A methionine, the first of an adjacent pair on one helix, marks a largely hydrophobic site on an HPr domain-containing protein from Coriobacteriia. That protein is the target here, and the binder is a nanobody. All structures and binding effects below are computed, not measured.

Target sequence: MVELPCEITDPLGLHVQLAVLLASEAARWRSRVTLEHAGRTVDAKQTLELMMLGVRTGQHVVVRVEGADEATASVAIEKLLKTF

Starting nanobody: EVQLVESGGGVVQPGGSLRLSCAASGFTLKNFIMYWYRQAAGIERELIAAIDNRDSTAYVDSVKGRFTISRDNSENTMYLQMNSLRAEDTGLYYCARLDIYRIGGRILVSEIWGQGTLVTVSS

Folding the sequences together gives this model.
Amino acid sequence: MVELPCEITDPLGLHVQLAVLLASEAARWRSRVTLEHAGRTVDAKQTLELMMLGVRTGQHVVVRVEGADEATASVAIEKLLKTF
Amino acid sequence: EVQLVESGGGVVQPGGSLRLSCAASGFTLKNFIMYWYRQAAGIERELIAAIDNRDSTAYVDSVKGRFTISRDNSENTMYLQMNSLRAEDTGLYYCARLDIYRIGGRILVSEIWGQGTLVTVSS
């Protein structure tokens, strides 16, 4: 399992465009991808679940990648998260 | 043409209830994921609830258990039932359709918003 801590810096937080980007990237991989914020964990492959967390600018999340392809998947997902 | 028109806003006391309506025209509402947002004065719009084309619903924690999103496909209308209203629920309530397109390697989001309906919760 790979853990990817991230601060959301986009002025609109984890809004629909960022949620779509993360869900689309996560869906490319066989690994389970989850995002945790404030004690709640959701499936990061589900755009709506990501949006419903209500993550605002300056808040922190932890993305977790676990599965057979977790090493490769986590590199790709981390690269995307650095643009958030 | 595509339009969303919200109605049902008003003034209520804390603990009261309101039902908001979102009438869709120019498209079939059941074919899209539909959203409710709200905006308090001086703050950006916040997502509060959604319903997908399979009637699966989702809510943010601040409204979960108090608000219920639903739709009537024969009326082409979405609803937000708001119970146990609090002063912090005061704001302008919008319904929205957010379409997600994949064109090549690009993701685009098209947004259709209503004009909003005002909800005031005051003692």

Numbering runs sequentially along each chain rather than by an antibody scheme, and residues belong to the nanobody unless marked as the target's. Each design is made from the parent sequence, meaning the best one so far.

## Design 1: R102N

Q: R102 in CDR3 hydrogen-bonds to target S24. Does R102N tighten or loosen the modelled complex?

A: Neither; it is about unchanged, and the parent sequence stays. N102 makes no lasting contact, which suggests that the hydrogen bond contributes little.

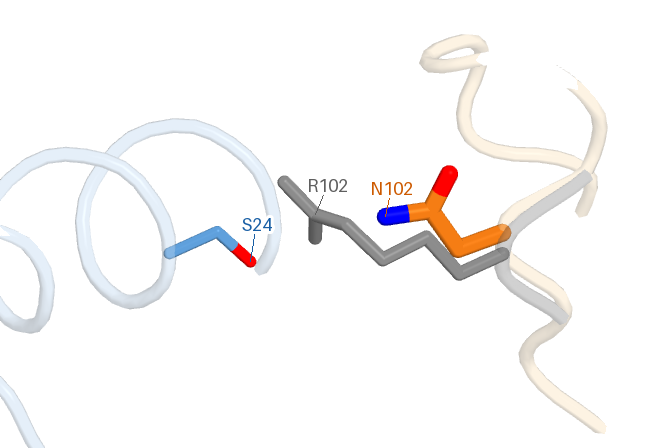
R102N beside target S24, with the old side chain gray, the new one orange and the target blue. Each close-up shows one of several predicted models, with close polar atoms joined by dashes; only those that persist from model to model count as bonds in the text.

## Design 2: V109S

Q: V109 in CDR3 rests against target V16 and Q17. Does V109S damage predicted binding?

A: It does, severely, and valine stays. The nanobody can no longer be placed reliably. A small, polar serine probably cannot replace valine's nonpolar contact with this helix.

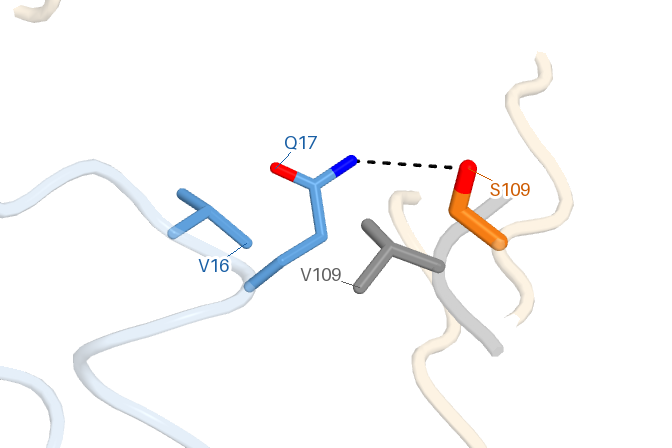
V109S with target V16 and Q17.

## Design 3: V109Q

Q: V109Q replaces the same valine beside target V16 and Q17. Is this a tighter or looser predicted binder than the parent sequence?

A: Far looser, so it is dropped. Again no reliable pose emerges. Both a short and a longer polar side chain fail, pointing to a need for hydrophobicity.

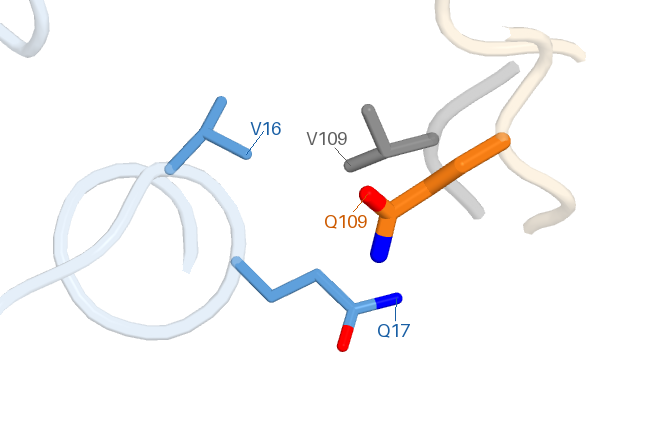
V109Q laid onto the earlier pose, with target V16 and Q17.

## Design 4: N53H

Q: N53 in CDR2 has no persistent contact with the target. Does N53H tighten or loosen the computed complex?

A: Neither, and asparagine stays. Histidine also fails to engage the target, so the position appears to lie outside the interface.

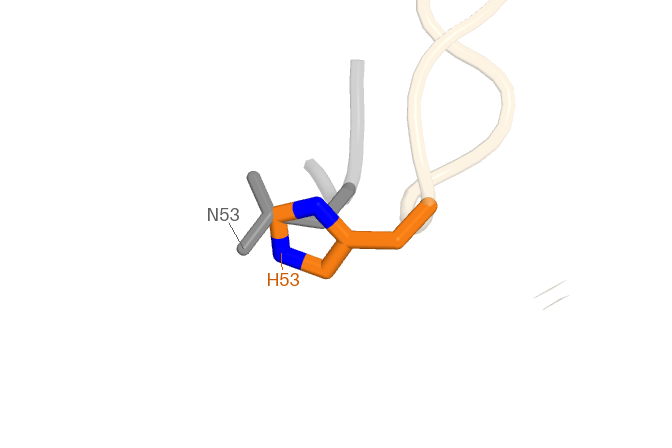
N53H, with no target residue near enough to draw.

## Design 5: A58R

Q: A58 in CDR2 lies against target L48 and M52. Does A58R harm predicted binding?

A: It doesn't; binding improves, and A58R is carried forward. Arginine keeps both contacts and adds a salt bridge to target E49, although R102 loses its hydrogen bond. The side chain seems well matched to this helix, offering a hydrocarbon stem to the nonpolar residues and a positive tip to the acid.

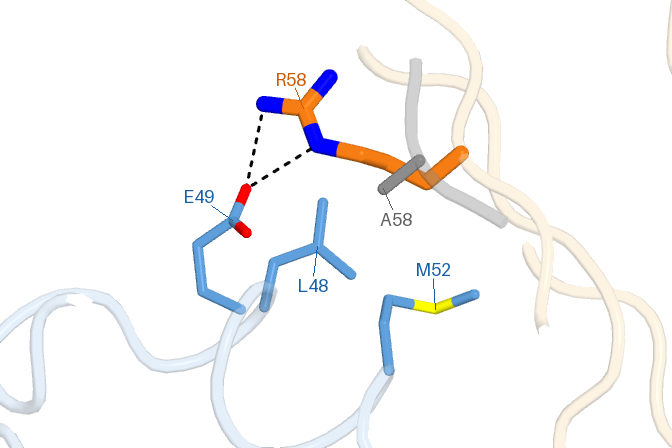
A58R with target L48, E49 and M52.

## Design 6: R58F

Q: R58 now touches target L48 and M52 and pairs with target E49. Is the R58F variant expected to bind more tightly or more loosely?

A: Much more loosely, and arginine stays. The nanobody adopts a different pose, with F58 against target M51 and M52. An aromatic ring apparently cannot make up for the charge pair.

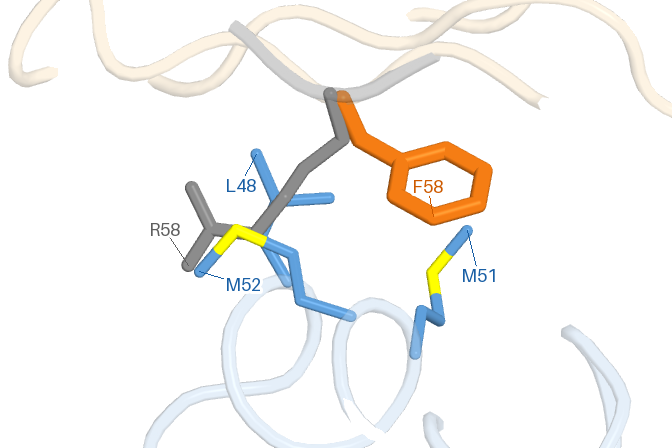
R58F with target L48, M51 and M52, the old binder laid onto the new pose.

## Design 7: R58N/E111Q

Q: R58 bridges to target E49, while E111 in CDR3 grazes target V16 and Q17. Does R58N/E111Q tighten or loosen the modelled complex?

A: It loosens it, and neither substitution is kept. N58 touches only target M52, and Q111 has no stable partner. Among other shifts, framework E44 loses a salt bridge to target R56. Losing arginine's charge is a plausible cause, but the two substitutions are not separated.

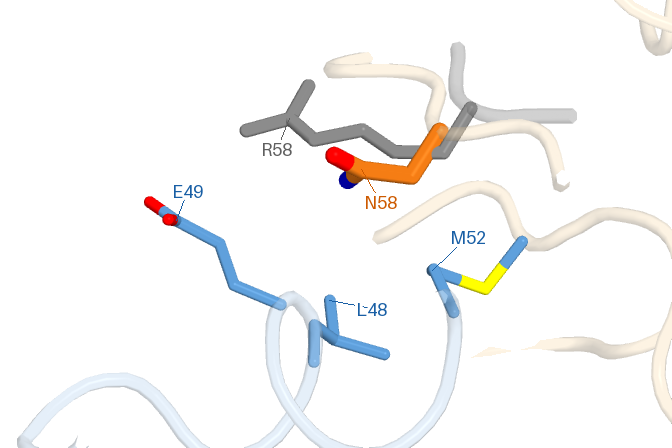
R58N with target L48, E49 and M52.

## Design 8: I107W/E111Y

Q: In CDR3, I107 contacts target V20, and E111 skims target V16 and Q17. Does I107W/E111Y damage computed binding?

A: It doesn't; binding holds about steady, and the parent sequence stays. W107 meets target V20 and S24, with a hydrogen bond to that serine and a backbone one to target Q17. Y111 leans on target V16. The loss of E44's salt bridge may offset these additions.

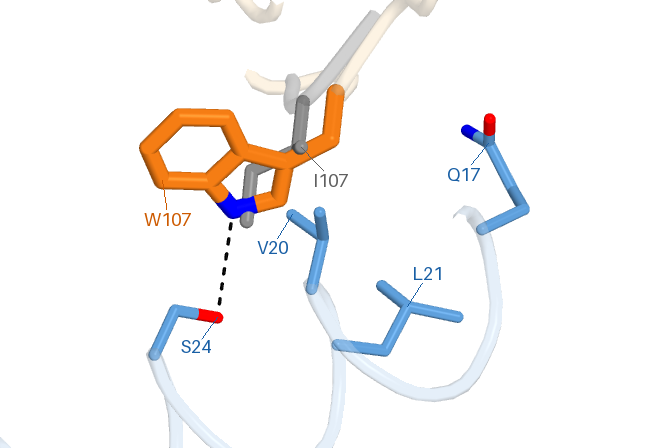
I107W with target Q17, V20, L21 and S24.

## Design 9: Y35F

Q: Y35 in CDR1 sits against target M51. Is Y35F a tighter or looser binder in the prediction?

A: Neither; it roughly matches the parent sequence, which is retained. F35 contacts target L48 and M51, suggesting that the ring matters more than the hydroxyl.

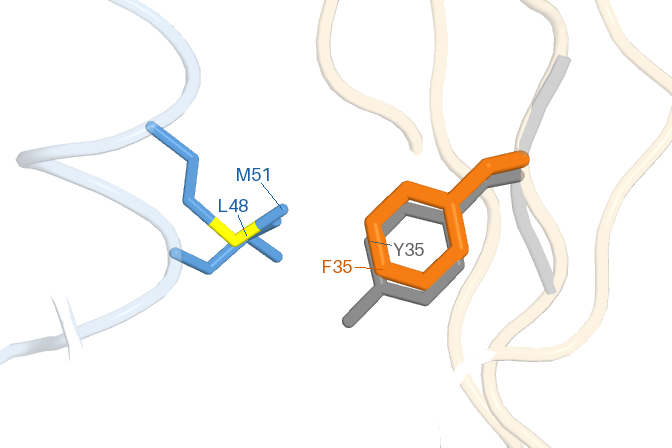
Y35F with target L48 and M51.

## Design 10: L29S

Q: L29 in CDR1 makes no sustained contact with the target. Does L29S tighten or loosen the modelled complex?

A: It tightens it, and L29S joins the parent sequence. S29 makes no steady contact either, but the pose shifts and I33 settles against target T47, L48 and M51. Framework E46 and D61 lose their salt bridges to target R56 and R40, and I107 leaves target V20. The benefit is presumably indirect, perhaps through a change in how CDR1 sits.

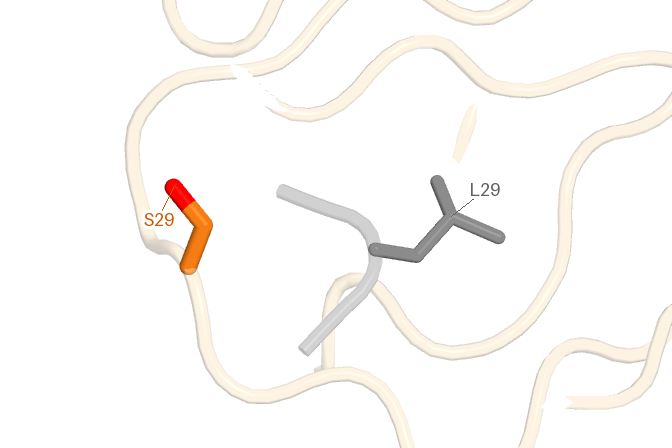
L29S, the old binder laid onto the new pose, with no target residue near enough to draw.

## Design 11: R102L

Q: R102 now only brushes target S24. Does R102L hurt predicted binding?

A: It doesn't; binding is about the same, and the substitution is not adopted. Leucine finds no lasting partner, consistent with a peripheral position.

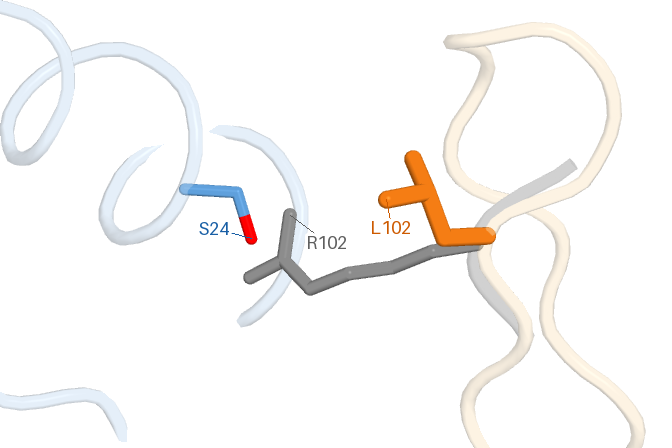
R102L with target S24.

## Design 12: R102Y

Q: R102Y puts a ring at that same glancing contact with target S24. Is the variant predicted to be tighter or looser?

A: Neither, and arginine stays. Tyrosine touches the serine just as lightly, so neither charge nor shape seems important here.

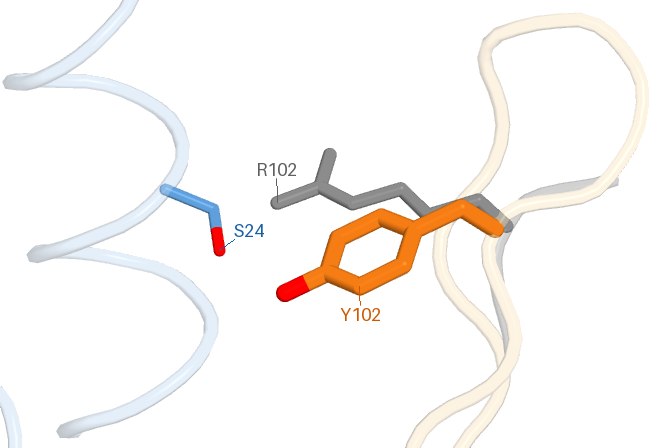
R102Y with target S24.

## Design 13: R58F/E111Y

Q: R58 engages target L48, E49 and M52, and E111 grazes target V16 and Q17. Does R58F/E111Y tighten or loosen the computed complex?

A: It loosens it greatly and is discarded. F58 keeps the nonpolar contacts without the salt bridge, Y111 only brushes target V16, and I33 loses target M51. R58F is the likelier cause, since it was also very costly alone.

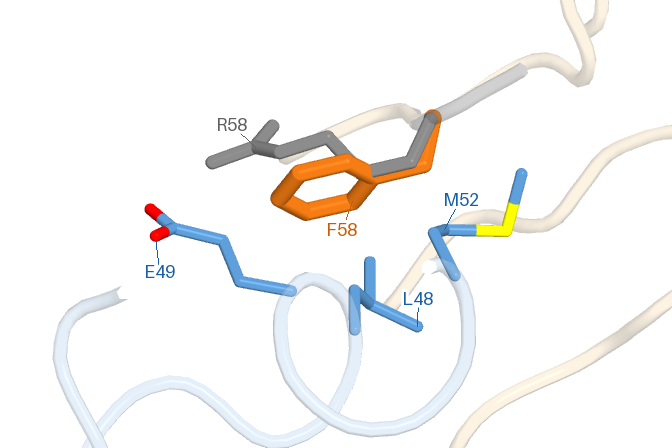
R58F with target L48, E49 and M52.

## Design 14: Y35V

Q: Y35 now spans target V16 and M51. Does Y35V damage predicted binding?

A: It does; binding suffers, and tyrosine stays. Valine retains only a faint contact with target M51. Given that phenylalanine was tolerated, valine is probably too short to fill this space.

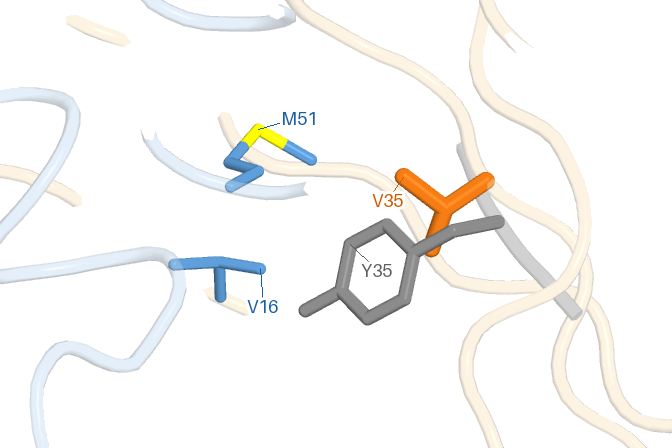
Y35V with target V16 and M51.

## Design 15: I33M/L98D

Q: I33 in CDR1 touches target T47, L48 and M51, while L98 in CDR3 touches target V16, Q17 and V20. Is I33M/L98D a tighter or looser predicted binder?

A: Far looser, and it is dropped. There is no dependable pose from which to read contacts. Burying aspartate's charge against two valines would be costly, though this pair alone cannot assign the blame.

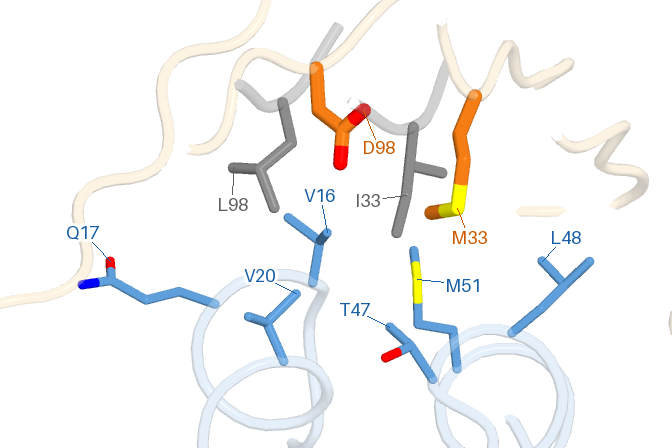
I33M/L98D with target V16, Q17, V20, T47, L48 and M51.

## Design 16: I33M/Y59M

Q: I33 contacts target T47, L48 and M51, and Y59 in CDR2 skims target M52. Does I33M/Y59M tighten or loosen the modelled complex?

A: Neither, and the parent sequence stays. In a shifted pose, M33 keeps only target L48, M59 still skims target M52, and Y35 loses target V16, while E44 and E46 engage target R56. Methionine at 33 is tolerated here, which implicates L98D in the previous result.

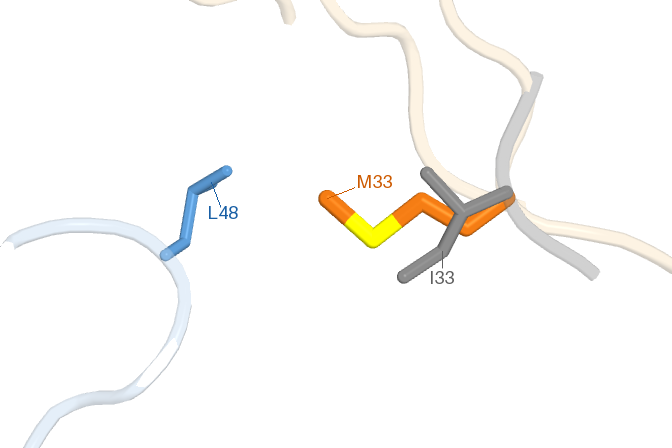
I33M with target L48, the old binder laid onto the new pose.

## Design 17: L98T/V109F

Q: L98 lies against target V16, Q17 and V20, and V109 against the latter two. Does L98T/V109F damage computed binding?

A: It doesn't; binding improves, and both substitutions are carried forward. T98 keeps target V16, while F109 covers target Q17, V20 and L21. D61's salt bridge and R102's hydrogen bond return. The ring may cover the helix better than valine does, though the substitutions are not tested singly.

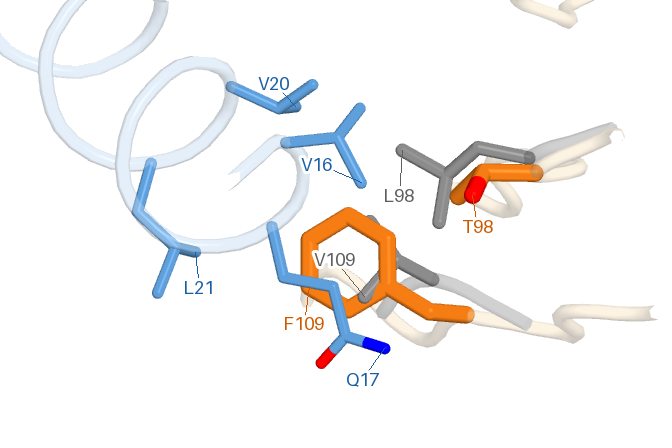
L98T/V109F with target V16, Q17, V20 and L21.

## Design 18: T98L/R102Y

Q: T98 touches target V16, and R102 hydrogen-bonds to target S24. Is T98L/R102Y expected to bind more tightly or more loosely?

A: Neither, so the parent sequence stands. L98 contacts target V16 and Q17, and Y102 grazes target V20 and S24. As R102Y was neutral earlier, this hints that F109 matters more than T98 to the preceding gain.

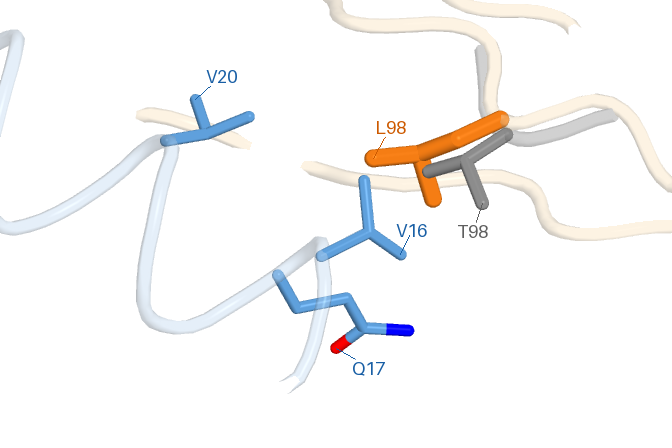
T98L with target V16, Q17 and V20.

## Design 19: I33L/I107V

Q: I33 meets target T47, L48 and M51, and I107 now rests on target L21. Does I33L/I107V tighten or loosen the modelled complex?

A: It loosens it, and both isoleucines stay. V107 still reaches target L21, but L33 retains only target L48. Leucine's different branching may fit less well. However, M33 lost the same contacts without a net penalty, so those contacts alone do not explain the result.

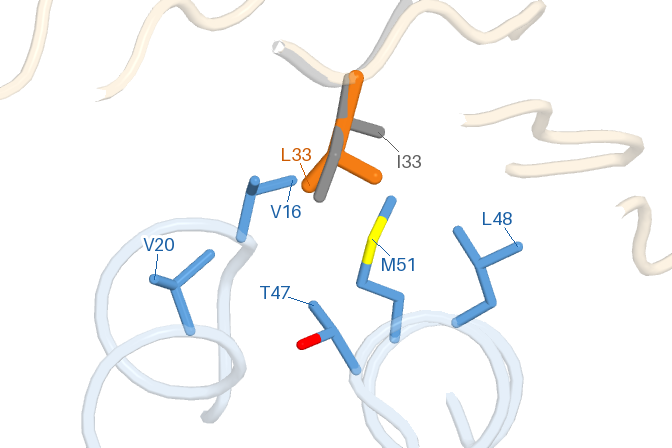
I33L with target V16, V20, T47, L48 and M51.

## The resulting nanobody

The best overall is design 17, which carries L29S/A58R/L98T/V109F. It is predicted to bind far better than the starting nanobody, and its interface is modelled with confidence.

Final sequence: EVQLVESGGGVVQPGGSLRLSCAASGFTSKNFIMYWYRQAAGIERELIAAIDNRDSTRYVDSVKGRFTISRDNSENTMYLQMNSLRAEDTGLYYCARTDIYRIGGRILFSEIWGQGTLVTVSS

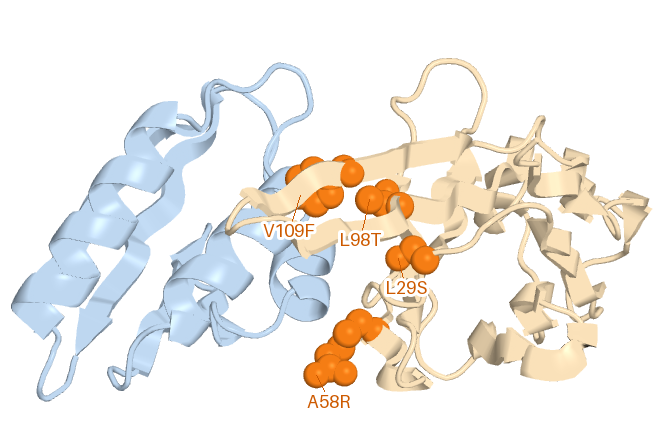
The whole final complex, with the target pale blue, the binder pale orange and the side chains that differ from the start as orange spheres.

## What this target wants

The predictions favor hydrophobic coverage of two helical patches, together with a well-placed positive charge. Around target L48, M51 and M52, they favor isoleucine at 33, an aromatic ring at 35, and arginine at 58 to pair with target E49. Framework L47 and V60 add nonpolar contacts, and D61 pairs with target R40, though these three are untested.

Along target V16, Q17, V20 and L21, they favor a hydrophobic residue at 109, phenylalanine in the best design, and an uncharged threonine or leucine at 98. I100 and I107 complete that surface. Away from the interface, serine is preferred to leucine at 29, while positions 53 and 102 tolerate every substitution tried.

The predictions argue against polar residues at 109, a small side chain at 35 and replacing R58. With less certainty, because the substitutions came in pairs, they also disfavor an acid at 98 and the combination I33L/I107V.